# Reading an antibody interface on a Roadblock/LAMTOR2 domain

The target is a Roadblock/LAMTOR2 domain-containing protein from Actinomycetota. Its site combines a helix face with neighboring strands and loops, offering nonpolar surface bordered by charged side chains.

Target sequence: MKQEVEAAFAEMLDISTDIDKAVLFGPAEVLASNMAEDARATAIAQAGELIRLGEARAAEMGAQPFSQLVVETPGGYVFLAREVISDGMAILATGKKGSRVGLVLYDLRTCMRDAREATNPKTPDDQETGEV

Starting antibody Fv: VH: QVQLVQSGAEVKKPGSSVKVSCKASGGTFSTSAIHWVRQAPGQGLEWMGIINLFFGATYYNQRFKGRVTITADESTSTAYMELSSLRSEDTAVYYCARDLEGAEFGSGRLVWGQGTLVTVSS VL: DIVMTQTPLSLSVTPGQPASISCRSSQSVQLIDGFTLLHWYLQKPGQSPQLLIYDVSNRASGVPDRFSGSGSGTDFTLKISRVEAEDVGVYYCMQSYSAPYTFGQGTKLEIK

Numbering is sequential along each chain. Antibody residues are marked heavy or light, and all others belong to the target. Every structure and every effect on binding here is computed, based on how a prediction model judges the interface, and none is measured. Each trial starts from the current lead, the best design so far.

## Around the P27–E29 turn and the S86 loop

What does light S98V do? The variant scores below the starting design. The serine, in CDR-L3, only grazes E29, and valine would put a branched, nonpolar group beside that acid. The variant cannot be placed reliably on the target, so this mismatch is only a possible cause.

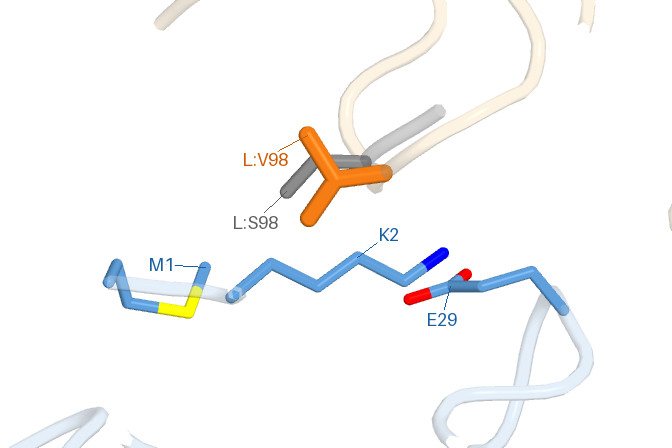
Light S98V is shown near target K2 and E29, with the old side chain gray, the new one orange and target residues blue. Only one of the repeated predictions is pictured each time, with dashes for its possible hydrogen bonds; the text counts only contacts that most of the models share.

How does heavy A57S/light A99L fare? The calculation disfavors it. Heavy A57 rests against P27, and the backbone of light A99 hydrogen-bonds to E29. One change adds polarity and the other bulk, but without a dependable model of the complex or separate tests, neither can be singled out.

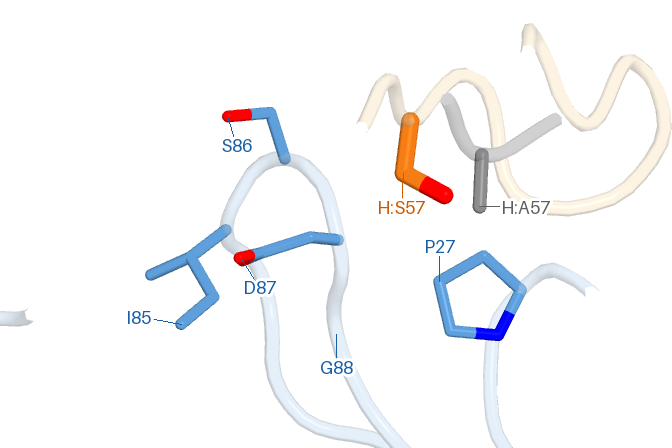
Heavy A57S is shown with target P27 and the loop from I85 to G88.

And heavy A57L on its own? It is expected to be a weaker binder. Leucine keeps the nonpolar character of the alanine on P27, so its size may be the difficulty, though its new contacts are too uncertain to read.

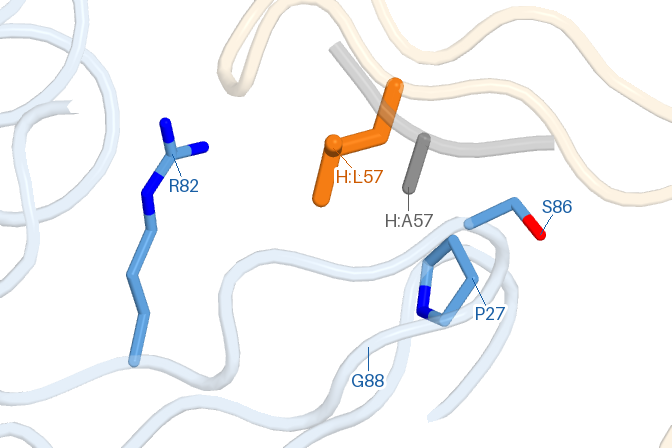
Heavy A57L appears among target P27, R82, S86 and G88.

What comes of heavy T58K/light S96Y? This pair scores below the current lead. Heavy T58 forms a backbone-to-backbone hydrogen bond with S86, while light S96 just brushes E29. Both replacements are larger, but the prediction settles on no trustworthy arrangement, leaving the cause open.

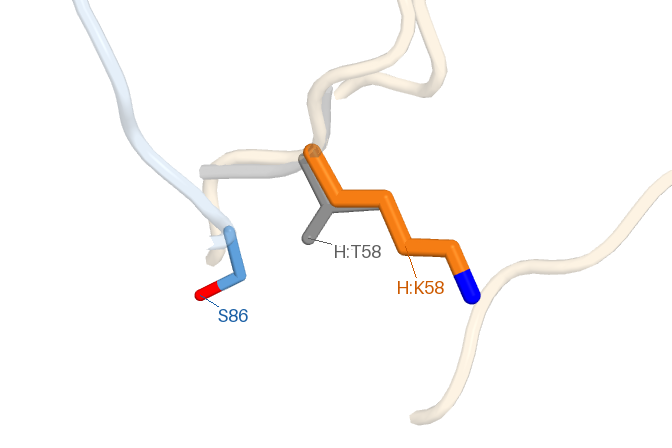
Heavy T58K is drawn beside target S86.

Where does heavy I50Y/light L31A rank? It is disfavored, and the starting design remains the current lead. Heavy I50 lies against A28, and light L31 sits at the fringe of K2 and E6. Tyrosine might crowd the turn, but the paired changes and an uncertain placement prevent a conclusion.

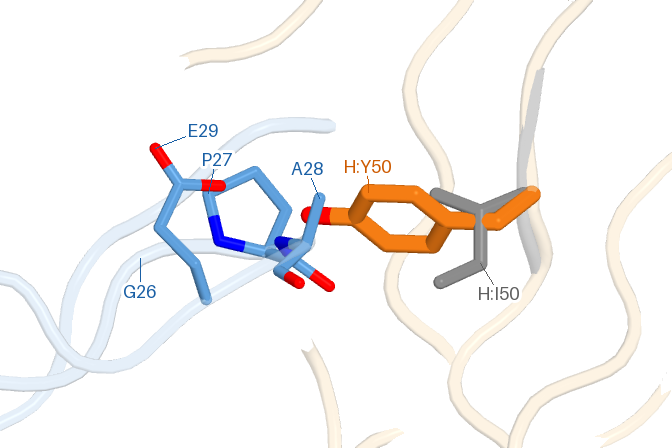
Heavy I50Y is overlaid on the earlier design's pose, beside target G26, P27, A28 and E29.

## The helix face and its borders

What happens with heavy G56L? It scores far above the starting design and becomes the current lead. The glycine in CDR-H2 has no consistent target contact, whereas leucine reaches I51 and E55 on the helix. It plausibly fills vacant space, covering I51 and the carbon stem of the glutamate.

Nearby, heavy I50 and heavy N52 gain packing against P27, and the backbone of heavy L53 bonds to R52. These gains appear to outweigh light I32 losing its hold on E6.

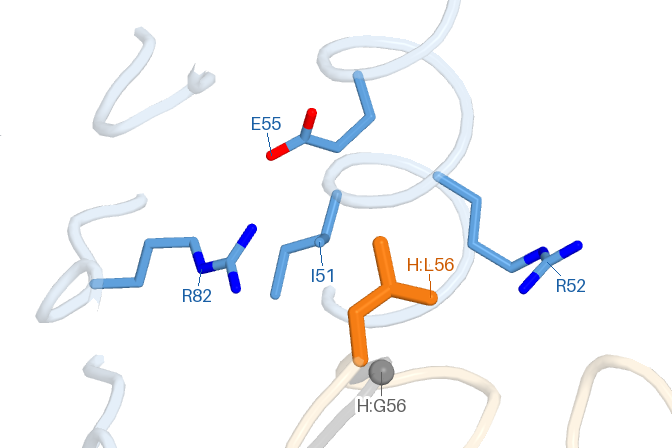
Heavy G56L is shown with target I51, R52, E55 and R82.

How does heavy L56I/light I32S compare? The calculation favors it, and both changes carry forward. Heavy I56 keeps I51 and E55, adds packing against R52 and bonds to R82 through its backbone. Light S32, like the isoleucine before it, only skims E6 and S33. The contacts suggest that branching closer to the backbone suits heavy position 56, but neither change is tested alone.

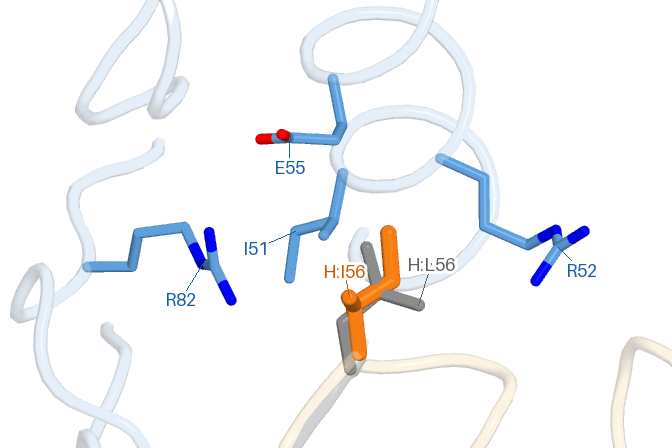
Heavy L56I appears alongside target I51, R52, E55 and R82.

What is the effect of light D33Y? The variant is expected to be a much weaker binder. The aspartate in CDR-L1 forms a salt bridge with R40, while the neutral tyrosine leans on A32 instead. Across the interface, heavy F54 trades E49 and R52 for I44. Other new contacts, including a hydrogen bond from light S32 to E6, apparently cannot make up for the missing charge pair.

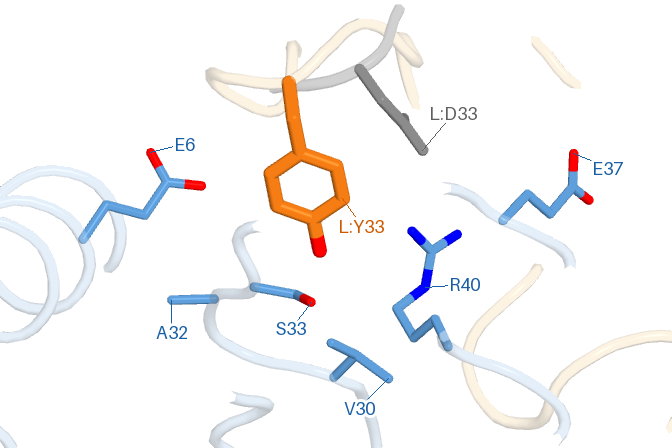
Light D33Y is drawn with target E6, A32, E37 and R40.

What does heavy S30W/A57Y bring? It scores far below the current lead. Heavy Y57 extends beyond alanine's P27 contact to R82, S86, G88 and M89, and hydrogen-bonds to the backbones of E83 and M89. However, heavy W30 hardly meets R52, to which the serine's backbone was bonded. Heavy L53 also loses its bond to R52, and heavy F54 leaves A45 and E49. Either change could be responsible, but the new contacts seem to come at the expense of the fit along the helix.

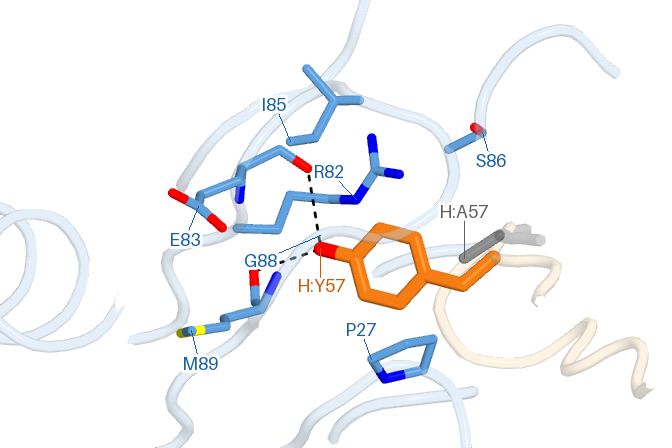
Heavy A57Y is shown among target P27, R82, E83, S86, G88 and M89.

How about heavy F55L/T58P? The calculation strongly disfavors it. Heavy F55 spans F25, I44 and G48 and has a backbone bond to R82, whereas leucine reaches only F25 and P27. Proline, which has no backbone NH and restricts the chain's shape, loses the bond that heavy T58 makes with S86. Heavy F54 and heavy I56 also shed helix contacts. Both changes plausibly cost something, in unknown shares.

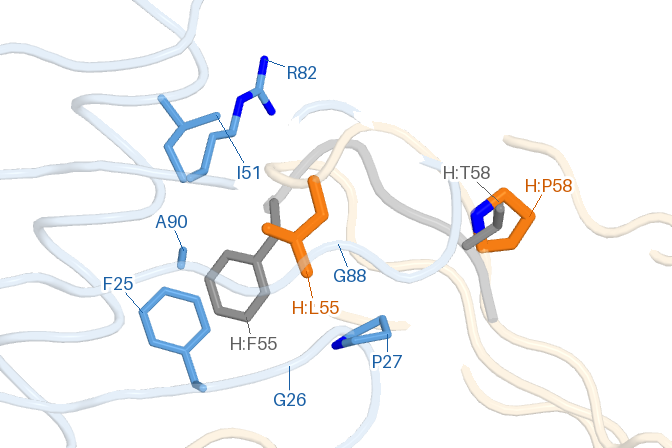
Heavy F55L/T58P is drawn with target F25, P27, I51 and R82.

What follows from adding a hydroxyl with heavy F54Y? The design is expected to be a weaker binder. Phenylalanine lies along A45, G48, E49 and R52, but tyrosine retains only A45 and G48. Heavy I56 loses I51, and light A99 loses its bond to E29. The polar tip may keep the ring from settling along the helix.

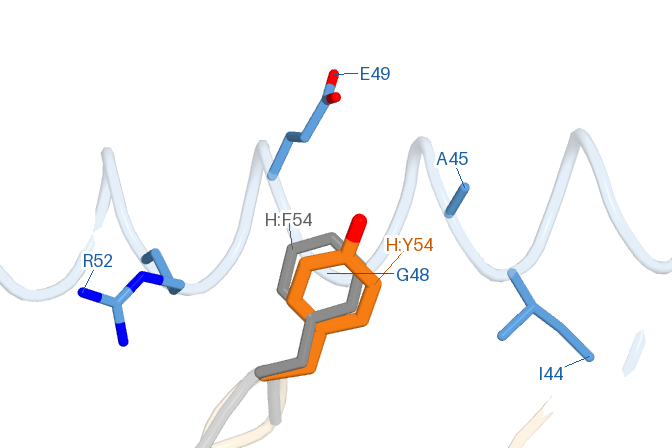
Heavy F54Y appears against target A45, G48, E49 and R52.

## The central surface and the light-chain rim

What does heavy F105I do in CDR-H3? It scores above the current lead and takes its place. Isoleucine preserves the ring's contacts with A28, E29 and I44 while exchanging V30 for P27. Its neighbor, heavy E104, gains A41 and I44, although heavy I56 loses its backbone bond to R82. A more compact nonpolar group may let this loop nestle between turn and helix.

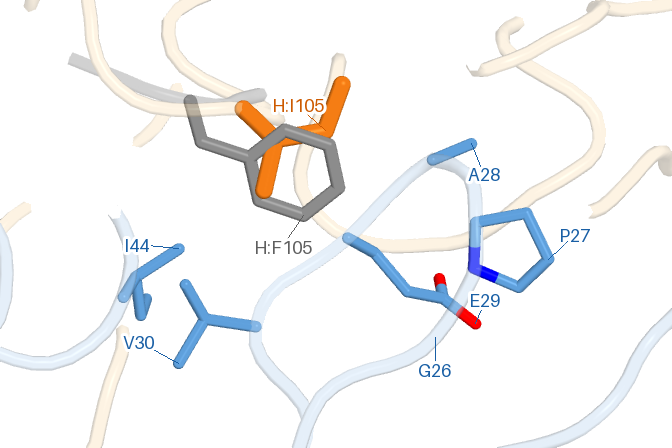
Heavy F105I is shown with target P27, A28, E29, V30 and I44.

How does light L31Q/F35D turn out? It scores about level with the current lead and is not carried forward. Glutamine turns a glancing contact with K2 into a hydrogen bond. Aspartate replaces a ring resting on E37 with a negative charge near that acid, and heavy I105 loses P27. The gain and losses may cancel, or these rim positions may simply matter little.

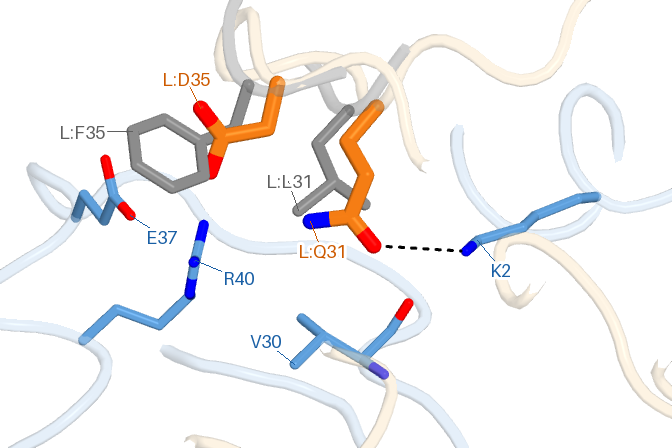
Light L31Q/F35D is drawn near target K2, V30, E37 and R40.

What about heavy F55Y? The calculation disfavors it. Tyrosine keeps F25, I44 and G48 and gains a backbone bond to R82, but gives up I51, while heavy F54 loses R52. This largely nonpolar pocket probably offers a hydroxyl little in return for leaving water.

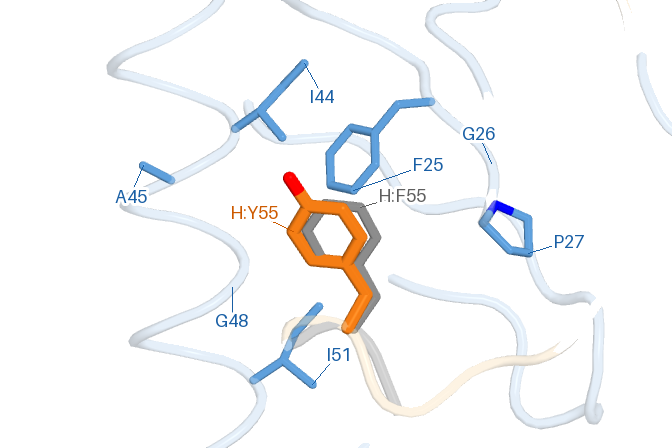
Heavy F55Y appears among target F25, I44, G48 and I51.

And heavy F55T at the same position? It is expected to be a far weaker binder. Threonine still meets F25 and I51 but misses I44 and G48. Heavy F54 shifts onto I44 and away from A45, E49 and R52, and a new backbone bond between heavy G106 and A28 does not compensate. Taken with the leucine and tyrosine variants, this suggests a pocket suited to a large, wholly nonpolar ring.

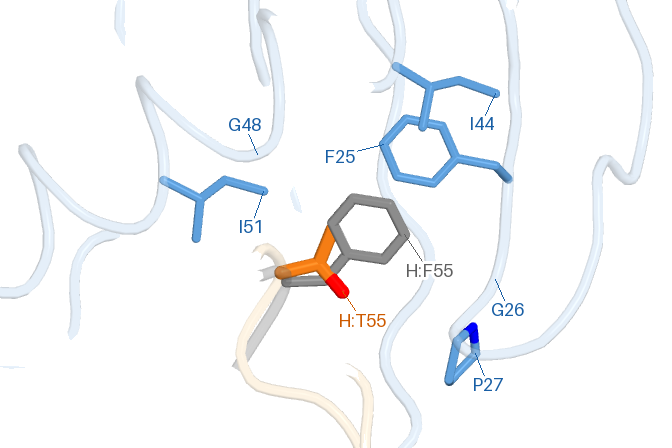
Heavy F55T is shown with target F25, I44, G48 and I51.

What results from heavy G106H? It scores below the current lead. Glycine only grazes A28 and E29, while histidine presses against E29 and V30 and hydrogen-bonds to the V30 backbone. Other contacts appear too, but heavy I50 loses P27, and both heavy F55 and heavy I56 lose I51. The added side chain may shift the antibody away from more valuable packing.

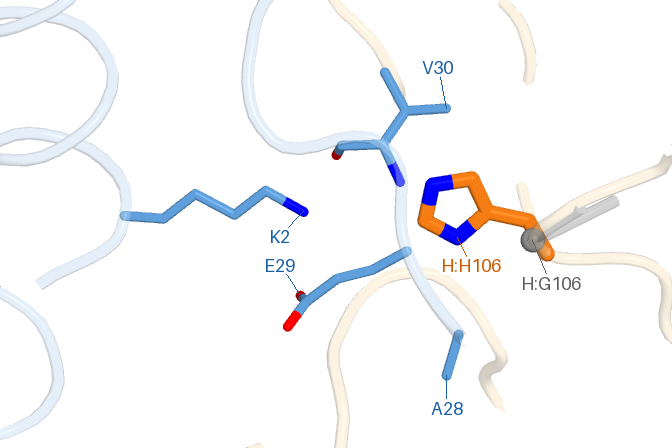
Heavy G106H is drawn beside target K2, A28, E29 and V30.

## The whole interface

The best design overall carries heavy G56I/F105I and light I32S. It scores far above the start, and its interface is predicted with confidence.

Final sequence: VH: QVQLVQSGAEVKKPGSSVKVSCKASGGTFSTSAIHWVRQAPGQGLEWMGIINLFFIATYYNQRFKGRVTITADESTSTAYMELSSLRSEDTAVYYCARDLEGAEIGSGRLVWGQGTLVTVSS VL: DIVMTQTPLSLSVTPGQPASISCRSSQSVQLSDGFTLLHWYLQKPGQSPQLLIYDVSNRASGVPDRFSGSGSGTDFTLKISRVEAEDVGVYYCMQSYSAPYTFGQGTKLEIK

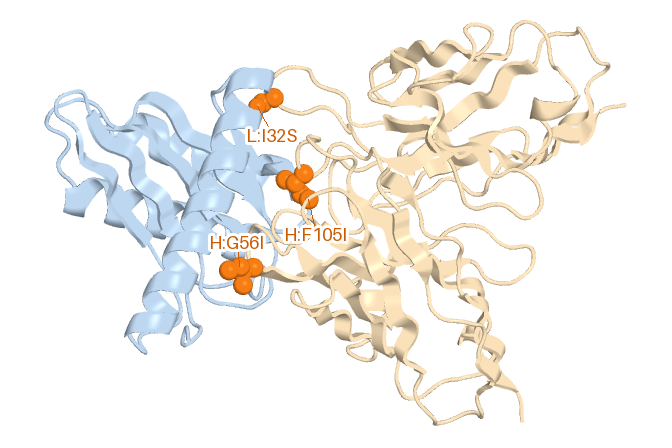
The final complex shows the target in pale blue and the antibody in pale orange, with side chains that differ from the start as orange spheres.

The predictions favor a nonpolar CDR-H2 ridge along the target helix: phenylalanine at heavy 54 and 55, and a branched aliphatic side chain at heavy 56 reaching I51 and E55. Around the P27–E29 turn, they favor isoleucine over phenylalanine at heavy 105, with alanine kept at heavy 57 and glycine at heavy 106.

They also favor an acid at light 33 facing R40. The best model retains salt bridges from heavy E104 to R40 and heavy E74 to R52, along with the backbone bond from heavy T58 to S86, though no trial isolates these.

The calculations argue against hydroxyls on the CDR-H2 phenylalanines, a smaller side chain at heavy 55, and extra bulk at heavy 57 or 106. On this target, added contacts are not predicted to help when they loosen the packing of CDR-H2 against the helix.